User: A leucine ringed by polar and charged side chains sits at the center of a site on cytochrome C from Piscirickettsiaceae. How does this minibinder meet it?

Target: MKTLAPYFMLVLCFISTQAWSESTDDREIIWVTDAEKTALLTEMRNFLGASQQILAAALSEEVDAIEAAARPVGVKLMKNTPDALKAKLPKGFGQLGSKTHLGFENIADEASGMGDTTLILQQLATLQTHCIACHARYQFKVAQIKK

Starting binder: DPGRRHLERFADSMRDIFAFLGPDEEAARIMERFIREAIAEGEEVIRNGTPREASLKFLSIIDRFFDLLEEVQ

Folding the sequences together gives this model.
């Protein structure tokens, strides 16, 4: 009992695979080392964590906690970027990164000042447009020639 | 004085970002003039506006700052 059904299913799977085999990610590639990619992804997780902590603290009206979450990922952190990595960053990446770090810094300053949690949430929403813009435009890859 | 302290930190942050981006001499003069004028705007709104108006002014200045960076770079 040799049916054509197994071959038909294999052909359908092969056709489906071929249809998806040319997915394009045309985001600009930033070529970095393994260590640089690890540092960048750690910073991205720290931004996500800070964003969640600011949101939670604003909803609980815990203004000191907003400042504590935002300040560490502000402009001082940006200044710690190693020169070798900085030289690899496209101009547009640096602009969006600067907007991101300044956005967190200003949230911290607002929290330490007037402490209007509605305005802080508004600033967080605006800040996240910079996250979306950067993640829509750039990707990191590690060169395969490292030995 | 929380309003003045916010303005001083904001001005320092703009200078730090500008220095980080590494402008040439002409761009540096343009950006320093912008920061000086932004400080004057901030001082005016702190004196004559509400704390909310001051916060909104700082956001407006941030947007203009980054537009200027793109133009001179």
């Amino acid at each position: 009992m040799k049916t054509l059904a197994p071959y038909f299913m294999l052909v359908l799977c092969f056709i489906s695979t071929q249809a998806w085999s040319e997915s394009t990610d045309d985001r600009e590639i930033i070529w970095v080392t393994d260590a640089e990619k690890t540092a960048l992804l750690t910073e991205m997780r720290n931004f996500l964590g800070a964003s969640q902590q600011i949101l939670a603290a604003a909803l609980s009206e815990e203004v000191d906690a907003i400042e504590a979450a935002a300040r560490p990922v502000g402009v001082k952190l940006m200044k710690n970027t190693p020169d070798a990595l900085k030289a690899k960053l496209p101009k547009g990446f640096g602009q969006l990164g600067s907007k991101t770090h300044l956005g967190f810094e200003n949230i911290a300053d607002e929290a330490s000042g007037m402490g209007d949690t509605t305005l802080i949430l508004q600033q967080l929403a605006t800040l996240q447009t910079h996250c979306i813009a950067c993640h829509a435009r750039y990707q990191f890859k590690v060169a395969q020639i490292k030995k | 004085d929380p309003g003045r302290r916010h303005l001083e930190r904001f001005a320092d942050s703009m200078r730090d970002i500008f220095a980080f981006l590494g402008p040439d001499e002409e761009a540096a003069r343009i950006m320093e003039r912008f920061i000086r004028e932004a400080i004057a705007e901030g001082e005016e709104v702190i004196r004559n506006g509400t704390p909310r108006e001051a916060s909104l002014k700082f956001l407006s200045i941030i947007d203009r700052f980054f537009d200027l960076l793109e133009e001179v770079q």

Advisor: The binder's first and third helices cover that leucine, target L102, with I17, I62 and F66, while salt bridges form farther out. All structures and binding changes here are computed, not measured. Each variant is compared with the template, the best design so far.

User: Is predicted binding stronger or weaker with F18V?

Advisor: Much stronger, and this variant becomes the template. Neither side chain at this first-helix position steadily touches the target. Elsewhere, binder S13 replaces I17 against target V75, and binder E70 gains a salt bridge to target K99. The smaller valine may let the helices settle differently.

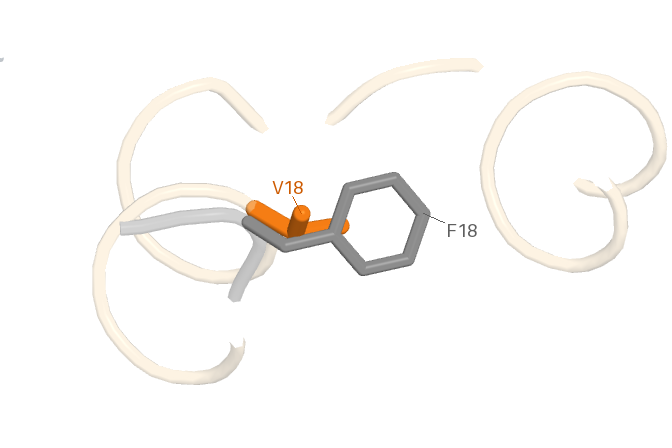
F18V, with no target residue near enough to draw; close-ups show old side chains in gray, new ones in orange and target residues in blue. Only one of the repeated predictions is pictured each time, with dashes for its possible hydrogen bonds; the description keeps to bonds found in a majority of the models.

User: Would R9Y with L21F be expected to bind less well than the template?

Advisor: Yes, far less well, and in a different pose. Binder position 9 trades its salt bridge with target D109 for a hydrogen bond to Q128. Position 21 leaves target G94 for a largely hydrophobic patch around L40 and F140. Neither first-helix swap can be blamed alone.

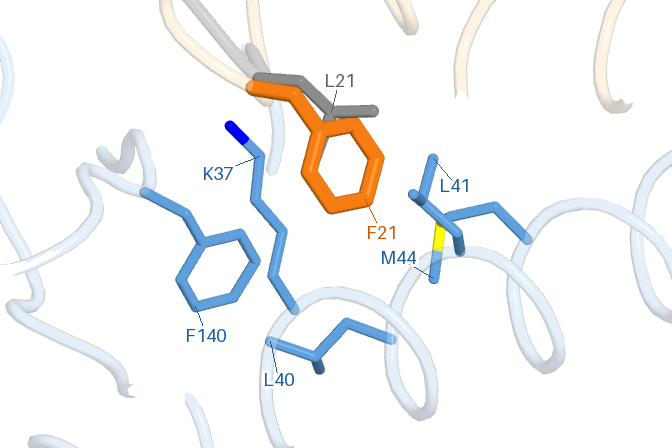
L21F beside target K37, L40, L41, M44 and F140, with the old binder laid onto the new pose.

User: Does H6R with F20G tend to improve or spoil modelled binding?

Advisor: It spoils it badly. In the first helix, R6 keeps histidine's hydrogen bond to target N106 and adds salt bridges to D109 and E110. Glycine, however, gives up the phenylalanine's packing against target M78, T81 and K86, and generally destabilizes helices. Losing the ring is the likelier cause, though the swaps are not separated.

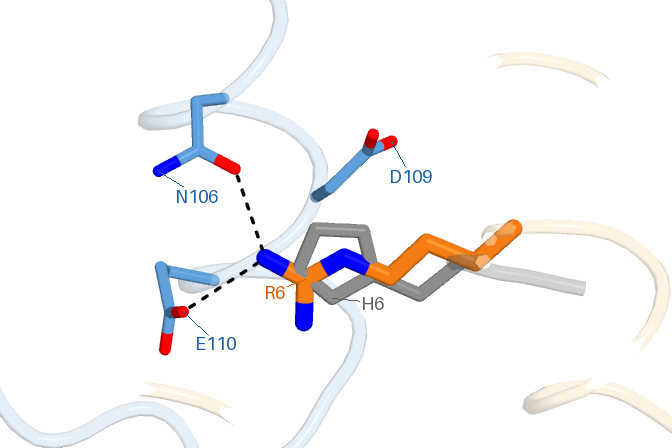
H6R beside target N106, D109 and E110.

User: Is predicted binding better after L21H, or not?

Advisor: Not better; about unchanged, so leucine stays. Histidine still rests on target G94, also reaches Q95 and hydrogen-bonds to S98. The loss of binder E70's salt bridge may offset those gains.

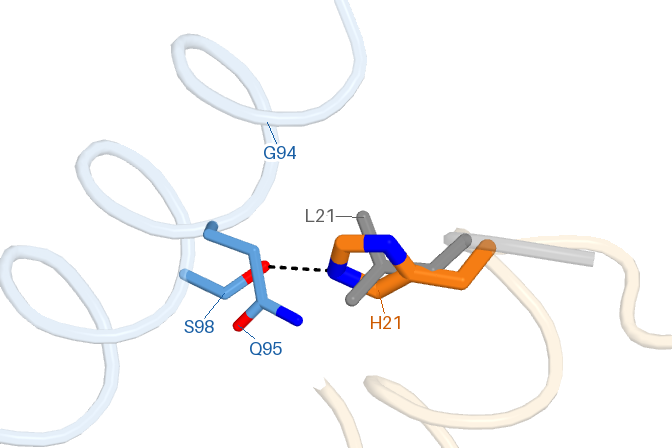
L21H beside target G94, Q95 and S98.

User: Stronger or weaker: what is the prediction for I62R?

Advisor: Neither; about equal, and the template stands. This third-helix isoleucine touches target L102 and N106. Arginine keeps only L102, plausibly through its long carbon stem, and binder H6 loses its hydrogen bond to target N106 at little apparent cost.

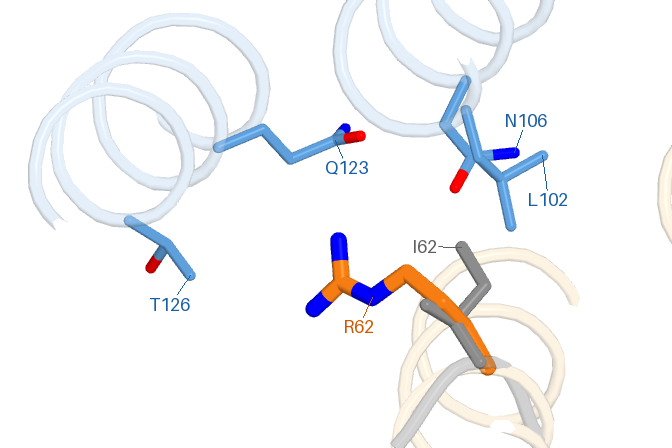
I62R beside target L102, N106, Q123 and T126.

User: Would the S55N variant bind less well in the model?

Advisor: Yes, far less well. This third-helix serine hydrogen-bonds to target E110, whereas asparagine lies against L119 instead. Binder R52 also loses target M114 and its salt bridge to D116, and binder H6 loses its hydrogen bond. The longer amide probably fits poorly where a small hydroxyl sits, disturbing its neighbors.

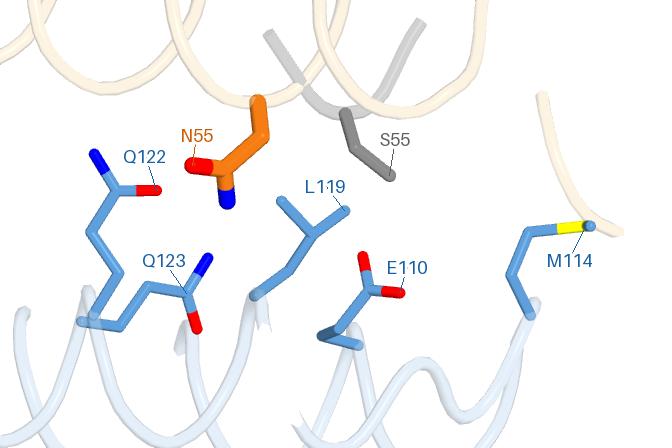
S55N beside target E110, M114, L119, Q122 and Q123.

User: Is L21I expected to improve or spoil binding?

Advisor: It seems to do neither, and is not kept. Isoleucine meets target G94 just as leucine does, so the branching appears unimportant here.

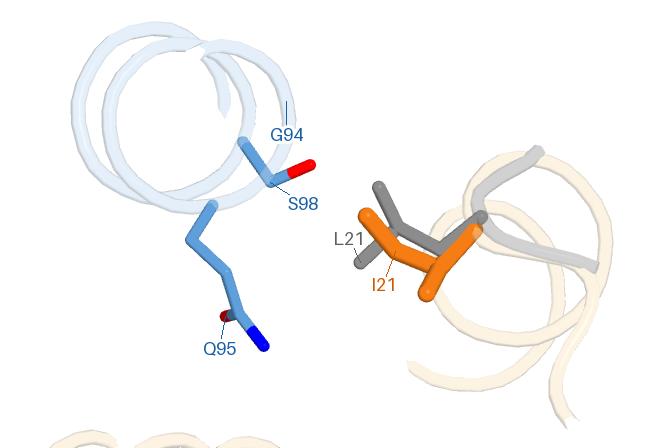
L21I beside target G94, Q95 and S98.

User: Is computed binding better after L59A, or not?

Advisor: No, it is far worse. The third-helix leucine lies against target Q123, which alanine no longer steadily reaches. Binder R52's contact with target M114 and binder E70's salt bridge also disappear, suggesting that leucine's bulk helps seat the whole helix.

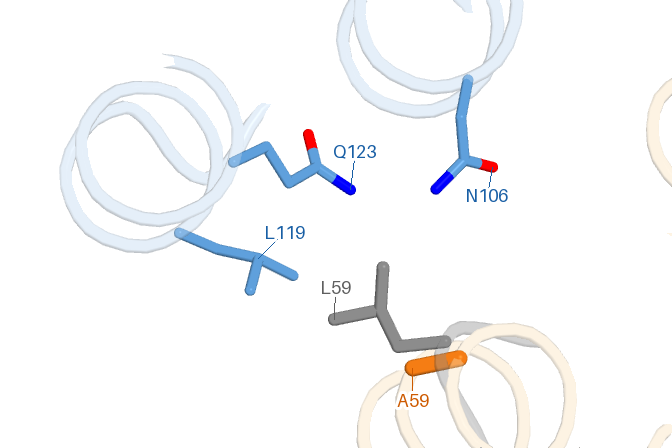
L59A beside target N106, L119 and Q123.

User: Which word fits the F66Q variant's predicted binding, stronger or weaker?

Advisor: Weaker. The third-helix ring covers target S98, K99 and L102. Glutamine keeps only K99 of these, hydrogen-bonding to its backbone and to target H130. Other contacts rearrange, with binder R9 losing its salt bridge to target D109 and binder P51 leaving target M114. The cost may lie in that wider shift.

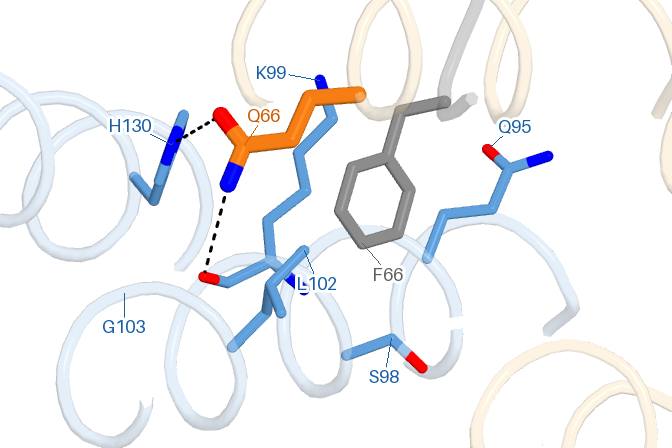
F66Q beside target Q95, S98, K99, L102, G103 and H130.

User: Would S13A be predicted to bind less well than the template?

Advisor: Yes, less well. Serine and alanine both touch target V75 from the first helix. The swap removes a hydroxyl, but the contacts do not explain the drop.

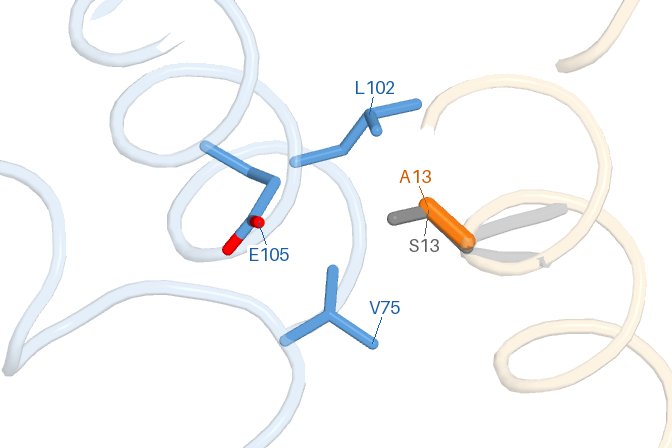
S13A beside target V75, L102 and E105.

User: Do F10L and G22L together improve or spoil modelled binding?

Advisor: They improve it, and both join F18V in the template. In the first helix, F10 has no lasting target contact, while L10 just grazes target L102, N106 and D109. Loop position 22 makes no steady contact either way. Binder Q73 gains packing against target Q95, and binder S13 leaves target V75. These small changes give no clear explanation, and neither swap can take the credit alone.

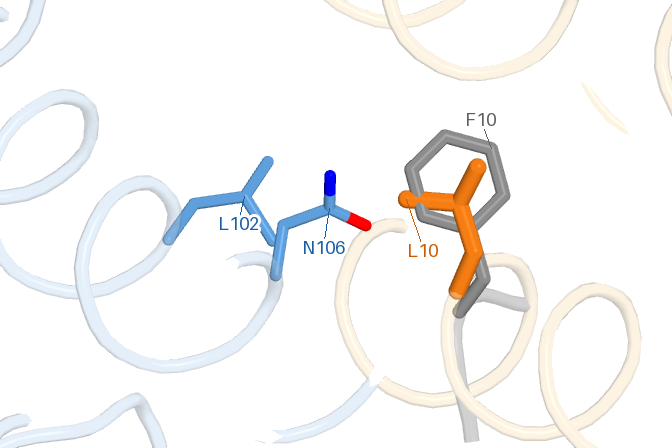
F10L beside target L102 and N106.

User: Is binding predicted to be better after L21D, or not?

Advisor: Not better; about the same, so leucine remains. Aspartate trades packing on target G94 for a hydrogen bond to S98. With histidine and isoleucine also neutral, this position looks permissive.

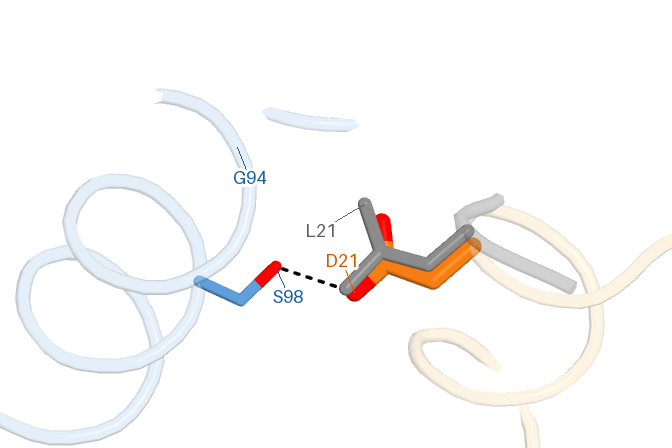
L21D beside target G94 and S98.

User: Does I62N make computed binding stronger or weaker?

Advisor: Neither, and isoleucine stays. Asparagine gives up packing against target L102 and N106 but hydrogen-bonds to N106, while binder H6 loses its own bond to that residue. One polar partner may be standing in for another.

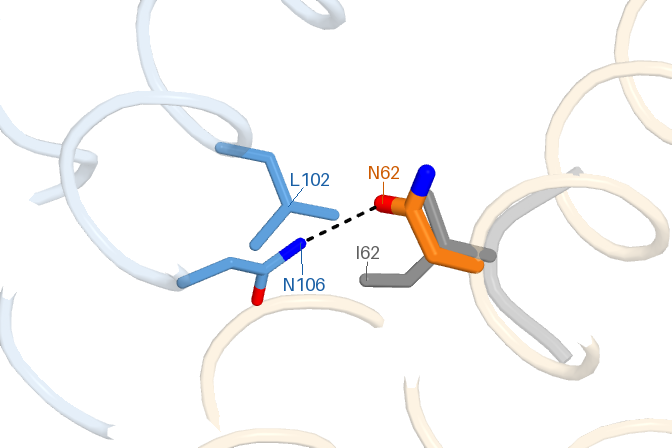
I62N beside target L102 and N106.

User: Would the F66D variant be expected to bind less well?

Advisor: No, about as well, and the template is unchanged. Aspartate leaves target S98 and L102 but still touches K99, whose positive charge may suit it. New contacts, including binder I17 with target V75 and binder F20 with target K79, could compensate. F66Q sits on an earlier template, so the two swaps are not strictly comparable.

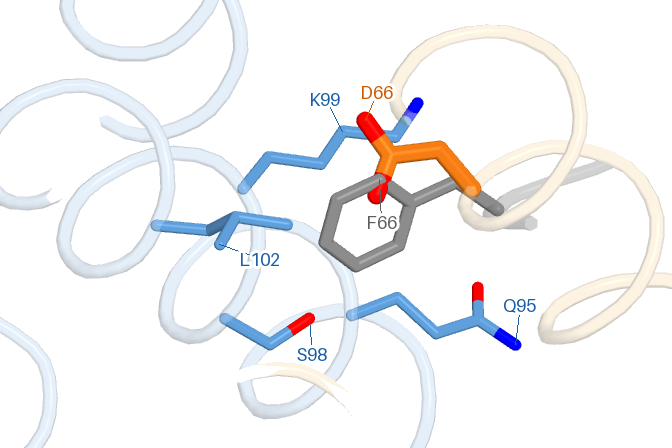
F66D beside target Q95, S98, K99 and L102.

User: Does A28R with E44R tend to improve or spoil predicted binding?

Advisor: It seems to do neither, and the pair is not kept. Both lie in the binder's second helix, without steady target contact before or after, so the added positive charge presumably finds no partner.

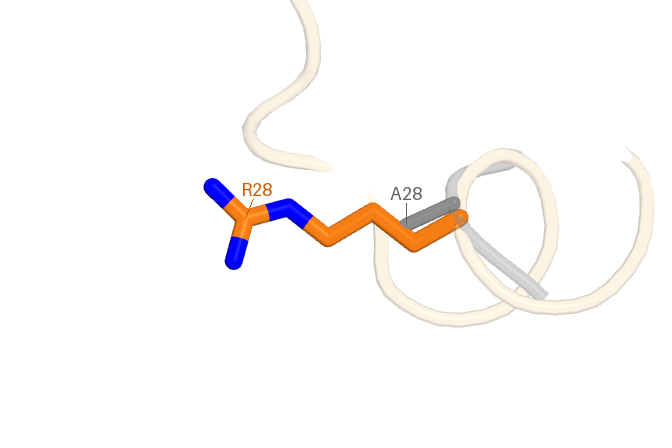
A28R, with no target residue near enough to draw.

User: Is modelled binding better after I17V, or not?

Advisor: Not better; essentially unchanged, so isoleucine stays. Valine is one carbon smaller but reaches the same target M78, S98 and L102 from the first helix. Either branched hydrophobic side chain apparently serves.

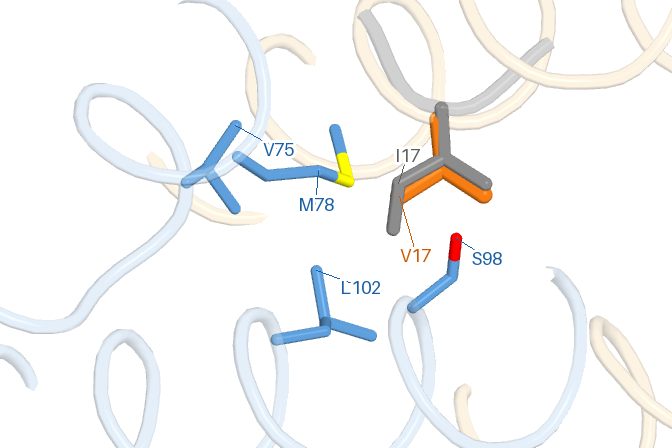
I17V beside target V75, M78, S98 and L102.

User: Which design ranks best overall?

Advisor: The one carrying F10L, F18V and G22L, which is predicted to bind far better than the start, with a confidently modelled interface.

Its sequence: DPGRRHLERLADSMRDIVAFLLPDEEAARIMERFIREAIAEGEEVIRNGTPREASLKFLSIIDRFFDLLEEVQ

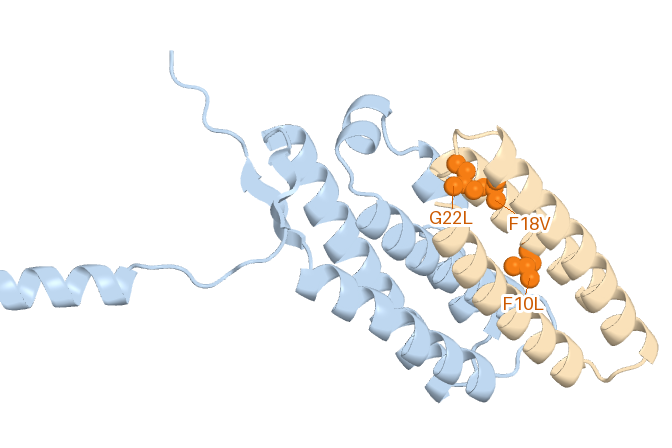
The final complex, with the target pale blue, the binder pale orange and side chains that differ from the start as orange spheres.

User: What does this target want from a binder?

Advisor: The predictions favor two helices laid across target L102, with support on either side. The clearest preferences are a small hydroxyl at binder position 55 for target E110, and leucine's bulk at 59 for target Q123. Serine beats alanine at 13, and a large hydrophobic side chain at 20 probably matters for target M78, T81 and K86. Binder R9, D16 and R52 supply salt bridges to target D109, K79 and D116 respectively, though none is tested alone.

Away from direct contact, the predictions strongly favor valine over phenylalanine at binder position 18, and they also favor leucines at 10 and 22 as a pair. Position 17 accepts isoleucine or valine, 21 and 62 tolerate varied chemistry, and 66 gives mixed results without its ring. The swaps they disfavor are S55N, L59A, S13A and F66Q, along with the pairs R9Y with L21F and H6R with F20G.